# Helix Replacements in a Minibinder Against Decaprenylphosphoryl-2-keto-beta-D-erythro-pentose Reductase

The target is decaprenylphosphoryl-2-keto-beta-D-erythro-pentose reductase from Actinomycetes.

Target sequence: MKDAFGLPQSLLVLGGTSEIALATARRMIARRTRTVWLAGRPSPALEQAAESLRALGADTRTVAFDALDPESHETVLGKVFAEDDIDMVLFAFGILGDQAHDERDPVRAVQVAQTNYTGAVSAGLVAARALQTQGHGSLVVLSSVAGERARRADFIYGSSKAGLDTFAQGLGDALHGTGVHVMVVRPGYLRDGGPLSTTPEAVATAIELGLRRGSEVVWVPGALRVVMAALRHTPRALFRRLPV

Starting binder sequence: HKKKEKLSKEDKEEVRKYMKTVNSIFPNHLQELLEELQRIEEELEDADDDENKSDKKKDDLYEEYEITLSDIAIVAAVWVEIMAFLYKLLKSS

The two are predicted to dock like this:
Amino acid sequence: MKDAFGLPQSLLVLGGTSEIALATARRMIARRTRTVWLAGRPSPALEQAAESLRALGADTRTVAFDALDPESHETVLGKVFAEDDIDMVLFAFGILGDQAHDERDPVRAVQVAQTNYTGAVSAGLVAARALQTQGHGSLVVLSSVAGERARRADFIYGSSKAGLDTFAQGLGDALHGTGVHVMVVRPGYLRDGGPLSTTPEAVATAIELGLRRGSEVVWVPGALRVVMAALRHTPRALFRRLPV
Amino acid sequence: HKKKEKLSKEDKEEVRKYMKTVNSIFPNHLQELLEELQRIEEELEDADDDENKSDKKKDDLYEEYEITLSDIAIVAAVWVEIMAFLYKLLKSS
Repeated sequence: MKDAFGLPQSLLVLGGTSEIALATARRMIARRTRTVWLAGRPSPALEQAAESLRALGADTRTVAFDALDPESHETVLGKVFAEDDIDMVLFAFGILGDQAHDERDPVRAVQVAQTNYTGAVSAGLVAARALQTQGHGSLVVLSSVAGERARRADFIYGSSKAGLDTFAQGLGDALHGTGVHVMVVRPGYLRDGGPLSTTPEAVATAIELGLRRGSEVVWVPGALRVVMAALRHTPRALFRRLPV
Repeated sequence: HKKKEKLSKEDKEEVRKYMKTVNSIFPNHLQELLEELQRIEEELEDADDDENKSDKKKDDLYEEYEITLSDIAIVAAVWVEIMAFLYKLLKSS
């Protein structure tokens, strides 16, 4: 059950080794979160992530989850929701790919879309139904600015995130009035430098603020909203000349 | 291959039209952020008046204030950079 300020006491992370997800979990544990489920492919990194959250005092559990295995999603997530009342599900799994390589390797390019988009469609519908049955909870989806306007440098990754983003917004509309909140988070890139880049900690802060406000869309940094609005209005001929 | 081609008359007109769009969007957003900053300042004053129950709320409001200031700085800087770039495009043709 979420607390009076809209913050979760229980958290399910899909993509349990994500830097953003772990920064979010740490921040939520510092607030009110007592229980964390980390879902991902079994690995030493997943167990190390779980141990780091346990060191902060959270009851942290791991569960095997694979975005590329949609047939397993009902069973895997069903076990989690049968054991706990989940206040927040964080969709943090995904792969960036390698645009130059993937353009020459369609099988690799398709894997980017399957991981970032179609896997999230499957797990998103399963989680959404479970949250509806509970009658409450937040579905938080890590999107990207890469999906907001097609770019030559990353359109394979960007297209997968645009698909994810559209799906999440449509799901939020479908769940409106059910007690289930859907929030799309659009972070900038996690590289050093630049006023439009971001960090896992800044994204975690923005997620907390979004939960308190009941936001449906969150930009990180917030300035990206106006920057991307400007870029979306750019004629294609001019856009090809921009240094982006 | 070549980084710059001369702009056609149609391209120059598109750049000028886009400059007008940028100069509409960015100041409106800055005004929203300034109003948000004022809202946070008013809430900080209310939290001071309701002392003892508000220390954690004040910490959250200070964090929100710093984020809003950072957004203002970024929006202003990016606005200047975009306009400088667009001006160079018109000037170089």

Nothing here has been tested at the bench: the structures are computed models, and every effect on binding is a prediction.

## Glu64Leu with Asp71Ala

This variant makes two replacements in the binder's second helix, Glu64Leu and Asp71Ala, and is expected to be a much weaker binder than the starting design, which therefore remains the working design. Before the change, Glu64 forms a salt bridge with the target's Arg213, while the side chain of Asp71 hydrogen-bonds to the backbone of the target's Gly222 and Ala223. Afterwards the model no longer places the binder with confidence, so no new contacts can be read. Neither leucine nor alanine can replace the charge or the hydrogen bonds, which probably contributes to the loss, but the pair does not show which replacement matters more.

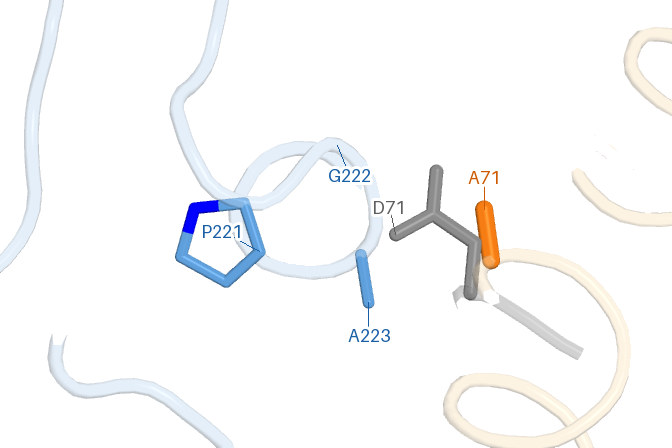
Asp71Ala in close-up, with the old side chain in gray, the new one in orange and the target's Pro221, Gly222 and Ala223 in blue. Here and below, any dashes link polar atoms that lie close in one sampled model; the text counts only contacts that most of the models share.

## His29Phe with Thr68Tyr

Here His29Phe, in helix 1, is combined with Thr68Tyr, in helix 2. The variant is expected to be a stronger binder than the starting design, and it becomes the working design. His29 hydrogen-bonds to the target's Arg225 and packs against Val226; Phe29 gives up the hydrogen bond but lies against Gly222, Arg225 and Val226. Thr68 has no lasting contact with the target, whereas Tyr68 reaches Arg213 with a hydrogen bond. A plausible reading is that a larger nonpolar ring suits the surface around Val226 and that the longer tyrosine brings a new residue into the interface. The two effects cannot be separated here.

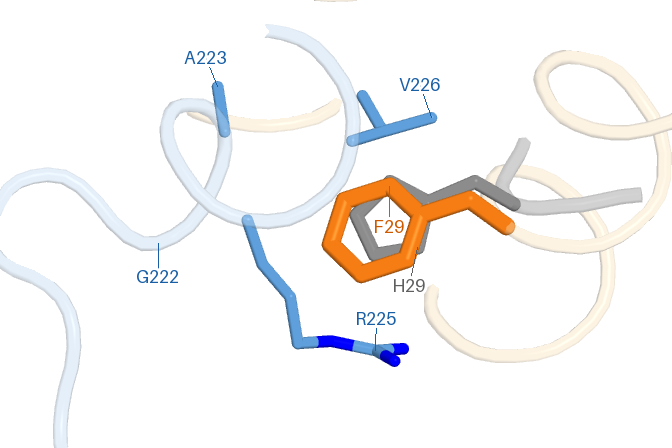
His29Phe in close-up, with the target's Gly222, Ala223, Arg225 and Val226.

## Tyr18Ile with Asp71Met

Tyr18Ile alters the first helix and Asp71Met the second. Together they are expected to give a much weaker binder, and the working design stays as it was. Tyr18 is a busy residue: its side chain hydrogen-bonds to the backbone of the target's Ala230 and to Thr234, and it packs against Ala230, His233, Thr234, Pro235 and Leu238. Asp71 again supplies its hydrogen bonds to the backbone of Gly222 and Ala223. With both replaced, the model finds no reliable placement. Isoleucine and methionine are nonpolar and cannot make these hydrogen bonds, a likely part of the explanation, though the blame cannot be divided between them.

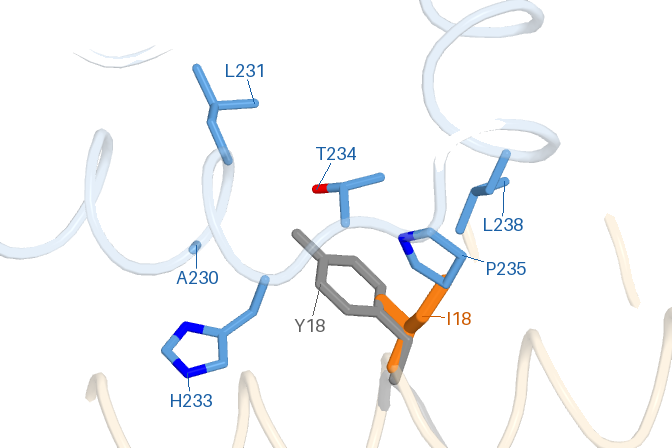
Tyr18Ile in close-up, with the variant laid onto the earlier design's pose and the target's Ala230, Leu231, His233, Thr234, Pro235 and Leu238 drawn.

## Asp60Phe with Val75Ala

Both replacements, Asp60Phe and Val75Ala, fall in helix 2. This variant is expected to be a stronger binder than the working design and takes its place. Asp60 forms salt bridges with the target's Arg31 and Arg212, but it also sits close to Glu208, which carries the same negative charge. Phe60 trades those bridges for packing against Glu208, Leu209 and Arg212. Nearby, the binder's Glu63 gains a salt bridge with Arg31, and Tyr68 exchanges its hydrogen bond to Arg213 for packing on Leu209. At position 75, the smaller alanine keeps only a light touch on Ala223 and Val226. Relief from the repulsion with Glu208, together with the broad ring, may explain the gain; the part played by Val75Ala is unresolved.

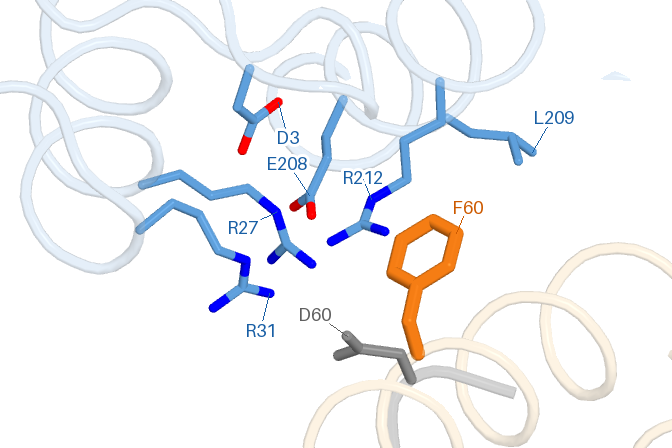
Asp60Phe in close-up, with the target's Asp3, Arg27, Arg31, Glu208, Leu209 and Arg212.

## Asp71Gly with Ala75Pro

Asp71Gly and Ala75Pro lie one helical turn apart in helix 2. The combination is expected to be a much weaker binder, so neither is kept. Asp71 loses its side chain altogether, and with it the means to hydrogen-bond to the backbone of the target's Gly222 and Ala223. Ala75 contributes only light contact with Ala223 and Val226 beforehand. The model has no confident placement for the result. Glycine and proline both tend to disrupt helices, so damage to the binder's own fold may add to the lost hydrogen bonds.

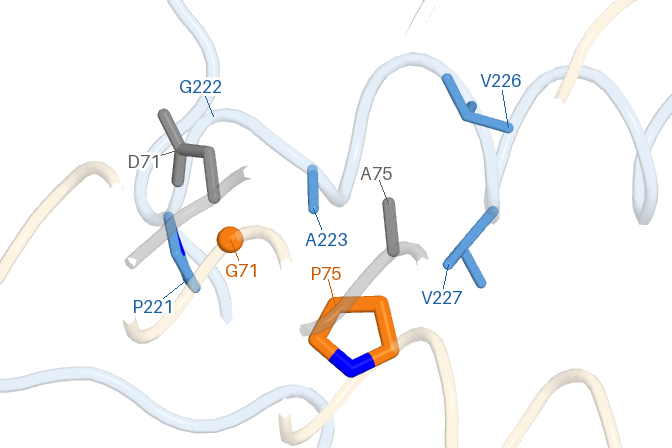
Asp71Gly and Ala75Pro in close-up, with the target's Pro221, Gly222, Ala223, Val226 and Val227.

## Phe26Leu with Leu89Phe

This variant moves aromatic bulk in both directions: Phe26Leu removes a ring from helix 1, and Leu89Phe adds one near the end of helix 2. It is expected to be a much weaker binder, and the working design is retained. Phe26 packs against the target's Val226 and Val227, while Leu26 only grazes Val226. Leu89, by contrast, goes from slight contact with Leu238 and Arg241 to proper packing as phenylalanine. Since the contacts improve at position 89 and shrink at position 26, the smaller side chain at 26 is the likelier source of the loss, although the pairing leaves this unproven.

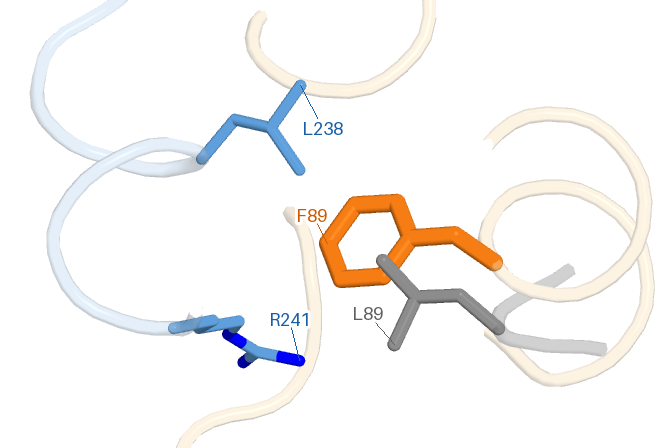
Leu89Phe in close-up, with the target's Leu238 and Arg241.

## Phe29Ile with Tyr68Gln

Phe29Ile and Tyr68Gln replace the two aromatic residues that entered the design together. The variant is expected to be a much weaker binder and is not carried forward. Phe29 packs against the target's Ala223, Arg225 and Val226; Ile29 keeps only Val226. Tyr68 packs on Leu209, and Gln68 has no steady contact at all. The binder's Ile25 also shifts, leaving Val226, Ala229 and Ala230 for His233. Isoleucine is nonpolar but smaller than phenylalanine, which suggests that size matters at position 29 as well as greasiness.

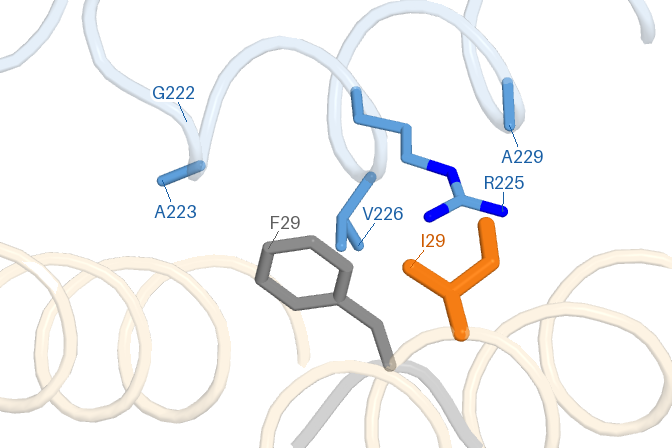
Phe29Ile in close-up, with the target's Gly222, Ala223, Arg225, Val226 and Ala229.

## Lys6Ile with Tyr18Asn

Lys6Ile sits in the loop before helix 1, and Tyr18Asn within that helix. The pair is expected to be a weaker binder than the working design, which stands. Lys6 makes only marginal contact with the target's Arg241, a residue of like charge, and Ile6 makes none. Far more changes at position 18: Asn18 hydrogen-bonds to the backbone of His233 and packs on it, but the contacts with Ala230, Thr234, Pro235 and Leu238 disappear. Asparagine is polar yet much smaller than tyrosine, so it probably cannot cover the same surface.

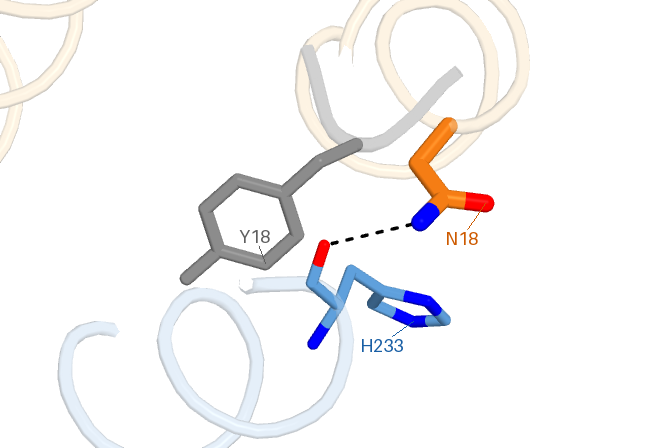
Tyr18Asn in close-up, with the old binder laid onto the new pose and the target's His233 drawn.

## Val15Ser with Tyr18Thr

In this variant Val15Ser and Tyr18Thr sit close together on helix 1. It, too, is expected to be a weaker binder, and the working design does not change. Position 15 touches the target's Leu238 only lightly, before and after. Thr18 hydrogen-bonds to the backbone of His233 and packs on Pro235, a small remnant of what Tyr18 provides. Elsewhere the binder's Phe26 loses its packing on Val226 and Phe29 its packing on Ala223. As threonine retains a hydroxyl group but lacks the ring, the loss of aromatic bulk is a reasonable explanation.

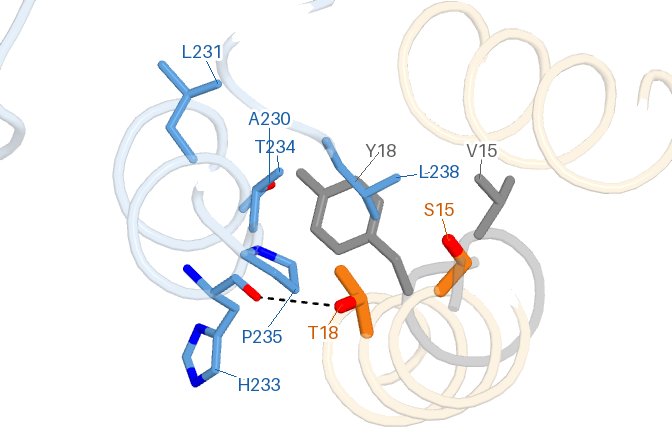
Tyr18Thr and Val15Ser in close-up, with the target's Ala230, Leu231, His233, Thr234, Pro235 and Leu238.

## Glu32Asp with Glu36Pro

Glu32Asp and Glu36Pro alter two acidic residues on helix 1, and the resulting variant is expected to be a weaker binder. Neither replacement is adopted. Asp32 preserves the salt bridge that Glu32 makes with the target's Arg225. Pro36 has no charge to offer Arg213, so the salt bridge from Glu36 is lost and nothing steady replaces it. Proline is also a poor fit within a helix. Position 36 therefore looks the more probable cause, with the caution that both residues change at once.

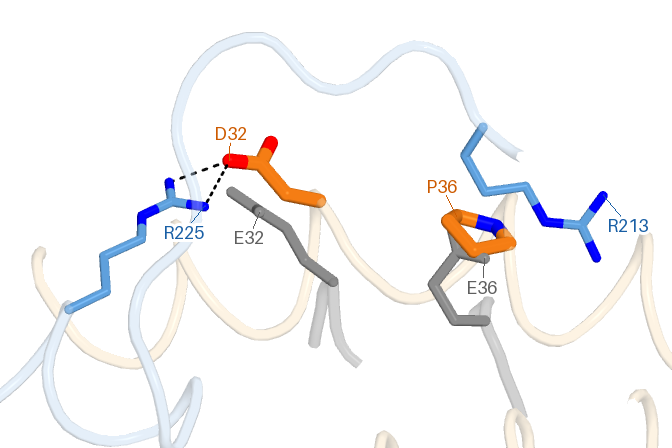
Glu32Asp and Glu36Pro in close-up, with the target's Arg213 and Arg225.

## Phe29His with Phe60Leu

Phe29His restores the starting residue in helix 1, while Phe60Leu trims the ring in helix 2. The variant is expected to be a much weaker binder, leaving the working design in place. His29 still packs on the target's Arg225 and Val226 but loses Ala223. Leu60 still packs on Leu209 and Arg212 but no longer on Glu208. Around them, Glu63 of the binder loses its salt bridge with Arg31, and Tyr68 swaps packing on Leu209 for a hydrogen bond to Arg213. Both new side chains are smaller than phenylalanine, which may account for the thinner packing.

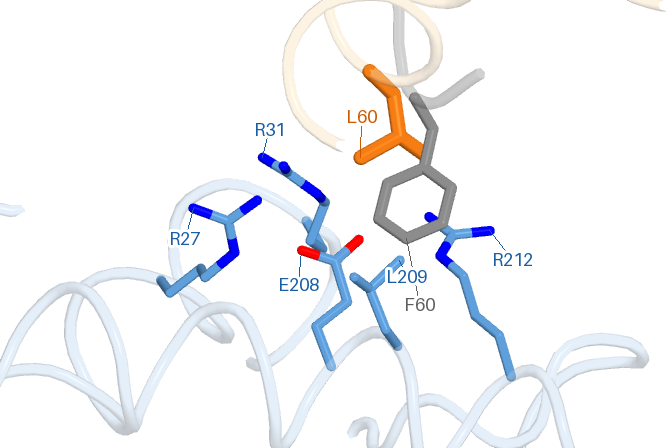
Phe60Leu in close-up, with the target's Arg27, Arg31, Glu208, Leu209 and Arg212.

## Glu5Asp with Tyr68Asn

Glu5Asp changes the loop before helix 1, and Tyr68Asn changes helix 2. Together they are expected to make a weaker binder, and the working design is kept. Glu5 holds the target's Arg241 twice, by a hydrogen bond from its own backbone and by a salt bridge from its side chain; Asp5 barely meets that arginine. Tyr68 packs on Leu209, whereas Asn68 has only faint contact with Arg213. Aspartate has the same charge as glutamate but is shorter, so reach may be the difficulty at position 5. The loss at 68 could matter equally.

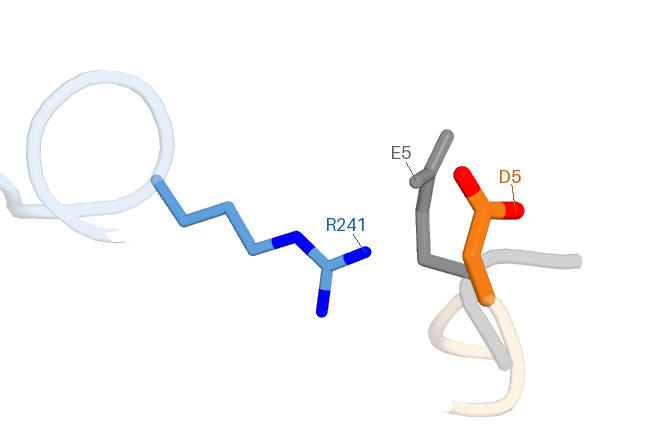
Glu5Asp in close-up, with the target's Arg241.

## Glu14Asp with Ala75Lys

Glu14Asp shortens an acidic residue on helix 1, and Ala75Lys puts a long, charged one on helix 2. The variant is expected to be a much weaker binder and is set aside. Glu14 packs on the target's Pro235, and Ala75 lightly touches Ala223 and Val226. No dependable placement survives the two changes. Lysine is far bulkier than alanine and carries a charge towards a largely nonpolar patch, which makes it the more obvious suspect, but the contacts cannot confirm this.

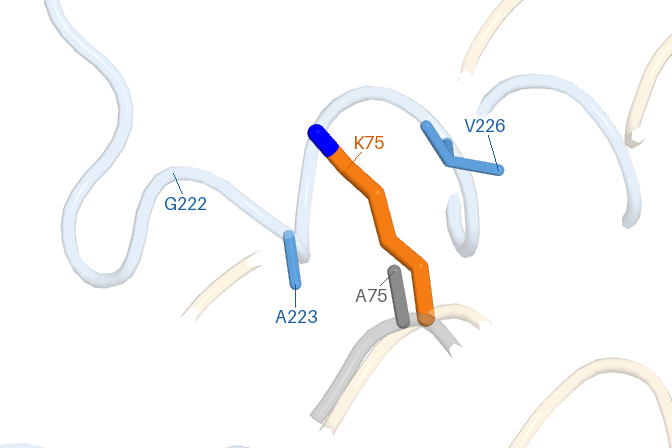
Ala75Lys in close-up, with the target's Gly222, Ala223 and Val226.

## Phe26Lys with Ile67Tyr

The replacements here are Phe26Lys in helix 1 and Ile67Tyr in helix 2. The outcome is expected to be a much weaker binder, so the working design remains. Phe26 packs on the target's Val226 and Val227, and Ile67 lightly touches Thr205 and Leu209. Once both change, the model offers no confident placement. A charged lysine is poorly matched to two valines, a likely contributor; whether the larger tyrosine at 67 also does harm is unclear.

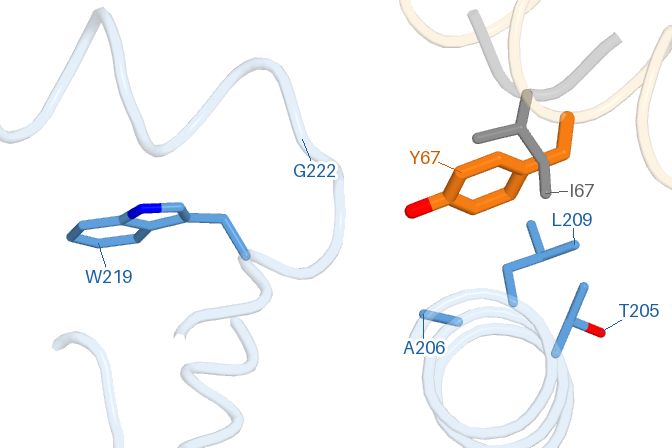
Ile67Tyr in close-up, with the target's Thr205, Ala206, Leu209, Trp219 and Gly222.

## Val15Phe with Leu86Gln

Val15Phe on helix 1 and Leu86Gln on helix 2 both concern the target's Leu238. This variant is expected to be a much weaker binder and is not retained. Phe15 packs on Leu238 where Val15 only brushed it, but Gln86 loses the packing that Leu86 had there. The binder's Ile25, Phe26 and Phe29 also lose contacts, with Ala230, Val226 and Ala223 respectively. Polar glutamine is a poor partner for leucine, so the gain at 15 may simply not compensate.

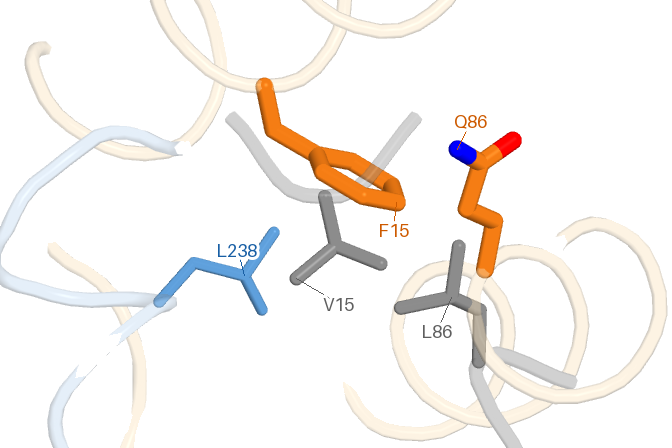
Val15Phe and Leu86Gln in close-up, with the target's Leu238.

## Leu7Glu with Phe29Tyr

Leu7Glu alters the loop before helix 1, and Phe29Tyr adds a hydroxyl group to the ring on that helix. The variant is expected to be a weaker binder than the working design, which is left unchanged. Leu7 packs on the target's Arg241; Glu7, despite its opposite charge, makes no steady contact. Tyr29 keeps the packing on Ala223, Arg225 and Val226 and adds hydrogen bonds to the backbone of Gly222 and Ala223. The contacts at 29 therefore do not explain the decline, and the lost packing at 7 may be part of it.

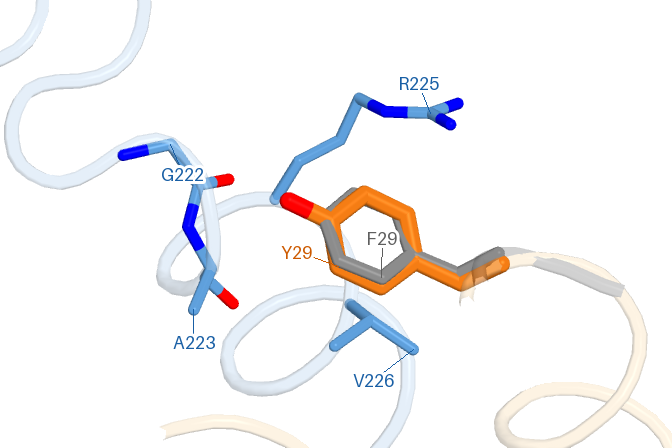
Phe29Tyr in close-up, with the target's Gly222, Ala223, Arg225 and Val226.

## The best design

The best design carries His29Phe, Thr68Tyr, Asp60Phe and Val75Ala, and is expected to be a much stronger binder than the starting design.

Final binder sequence: HKKKEKLSKEDKEEVRKYMKTVNSIFPNFLQELLEELQRIEEELEDADDDENKSDKKKDFLYEEYEIYLSDIAIAAAVWVEIMAFLYKLLKSS

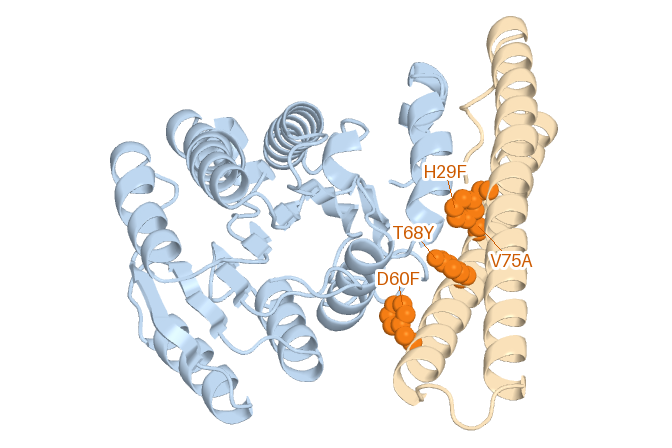
The whole final complex, with the target in pale blue, the binder in pale orange and the side chains that differ from the start as orange spheres.

## What this target wants from a binder

The predictions favor a nonpolar, partly aromatic core framed by acidic side chains. On helix 1, position 18 calls for tyrosine, which combines a ring with hydrogen bonding near Ala230 and Thr234; isoleucine, asparagine and threonine all appear in weaker variants. Phenylalanine is favored at 26, against Val226 and Val227, and at 29, where isoleucine, histidine and tyrosine each accompany a loss. On helix 2, phenylalanine at 60 suits the surface around Leu209 and Arg212 better than aspartate or leucine, and leucine at 86 suits Leu238.

The polar requirements are specific. Asp71 should stay: every variant that replaces it loses its confident placement. The target's arginines favor glutamate at 5, 36 and 64, while aspartate at 32 at least preserves the salt bridge with Arg225. Tyrosine is the favored residue at 68, and a small one is tolerated at 75.

What to avoid follows from this: lysine against the valine patch, proline within the helices, and small or polar substitutes for the large nonpolar side chains. Since every variant changes two residues, these lessons are strongest where several replacements at one position agree, as at 18, 29 and 71, and more tentative elsewhere.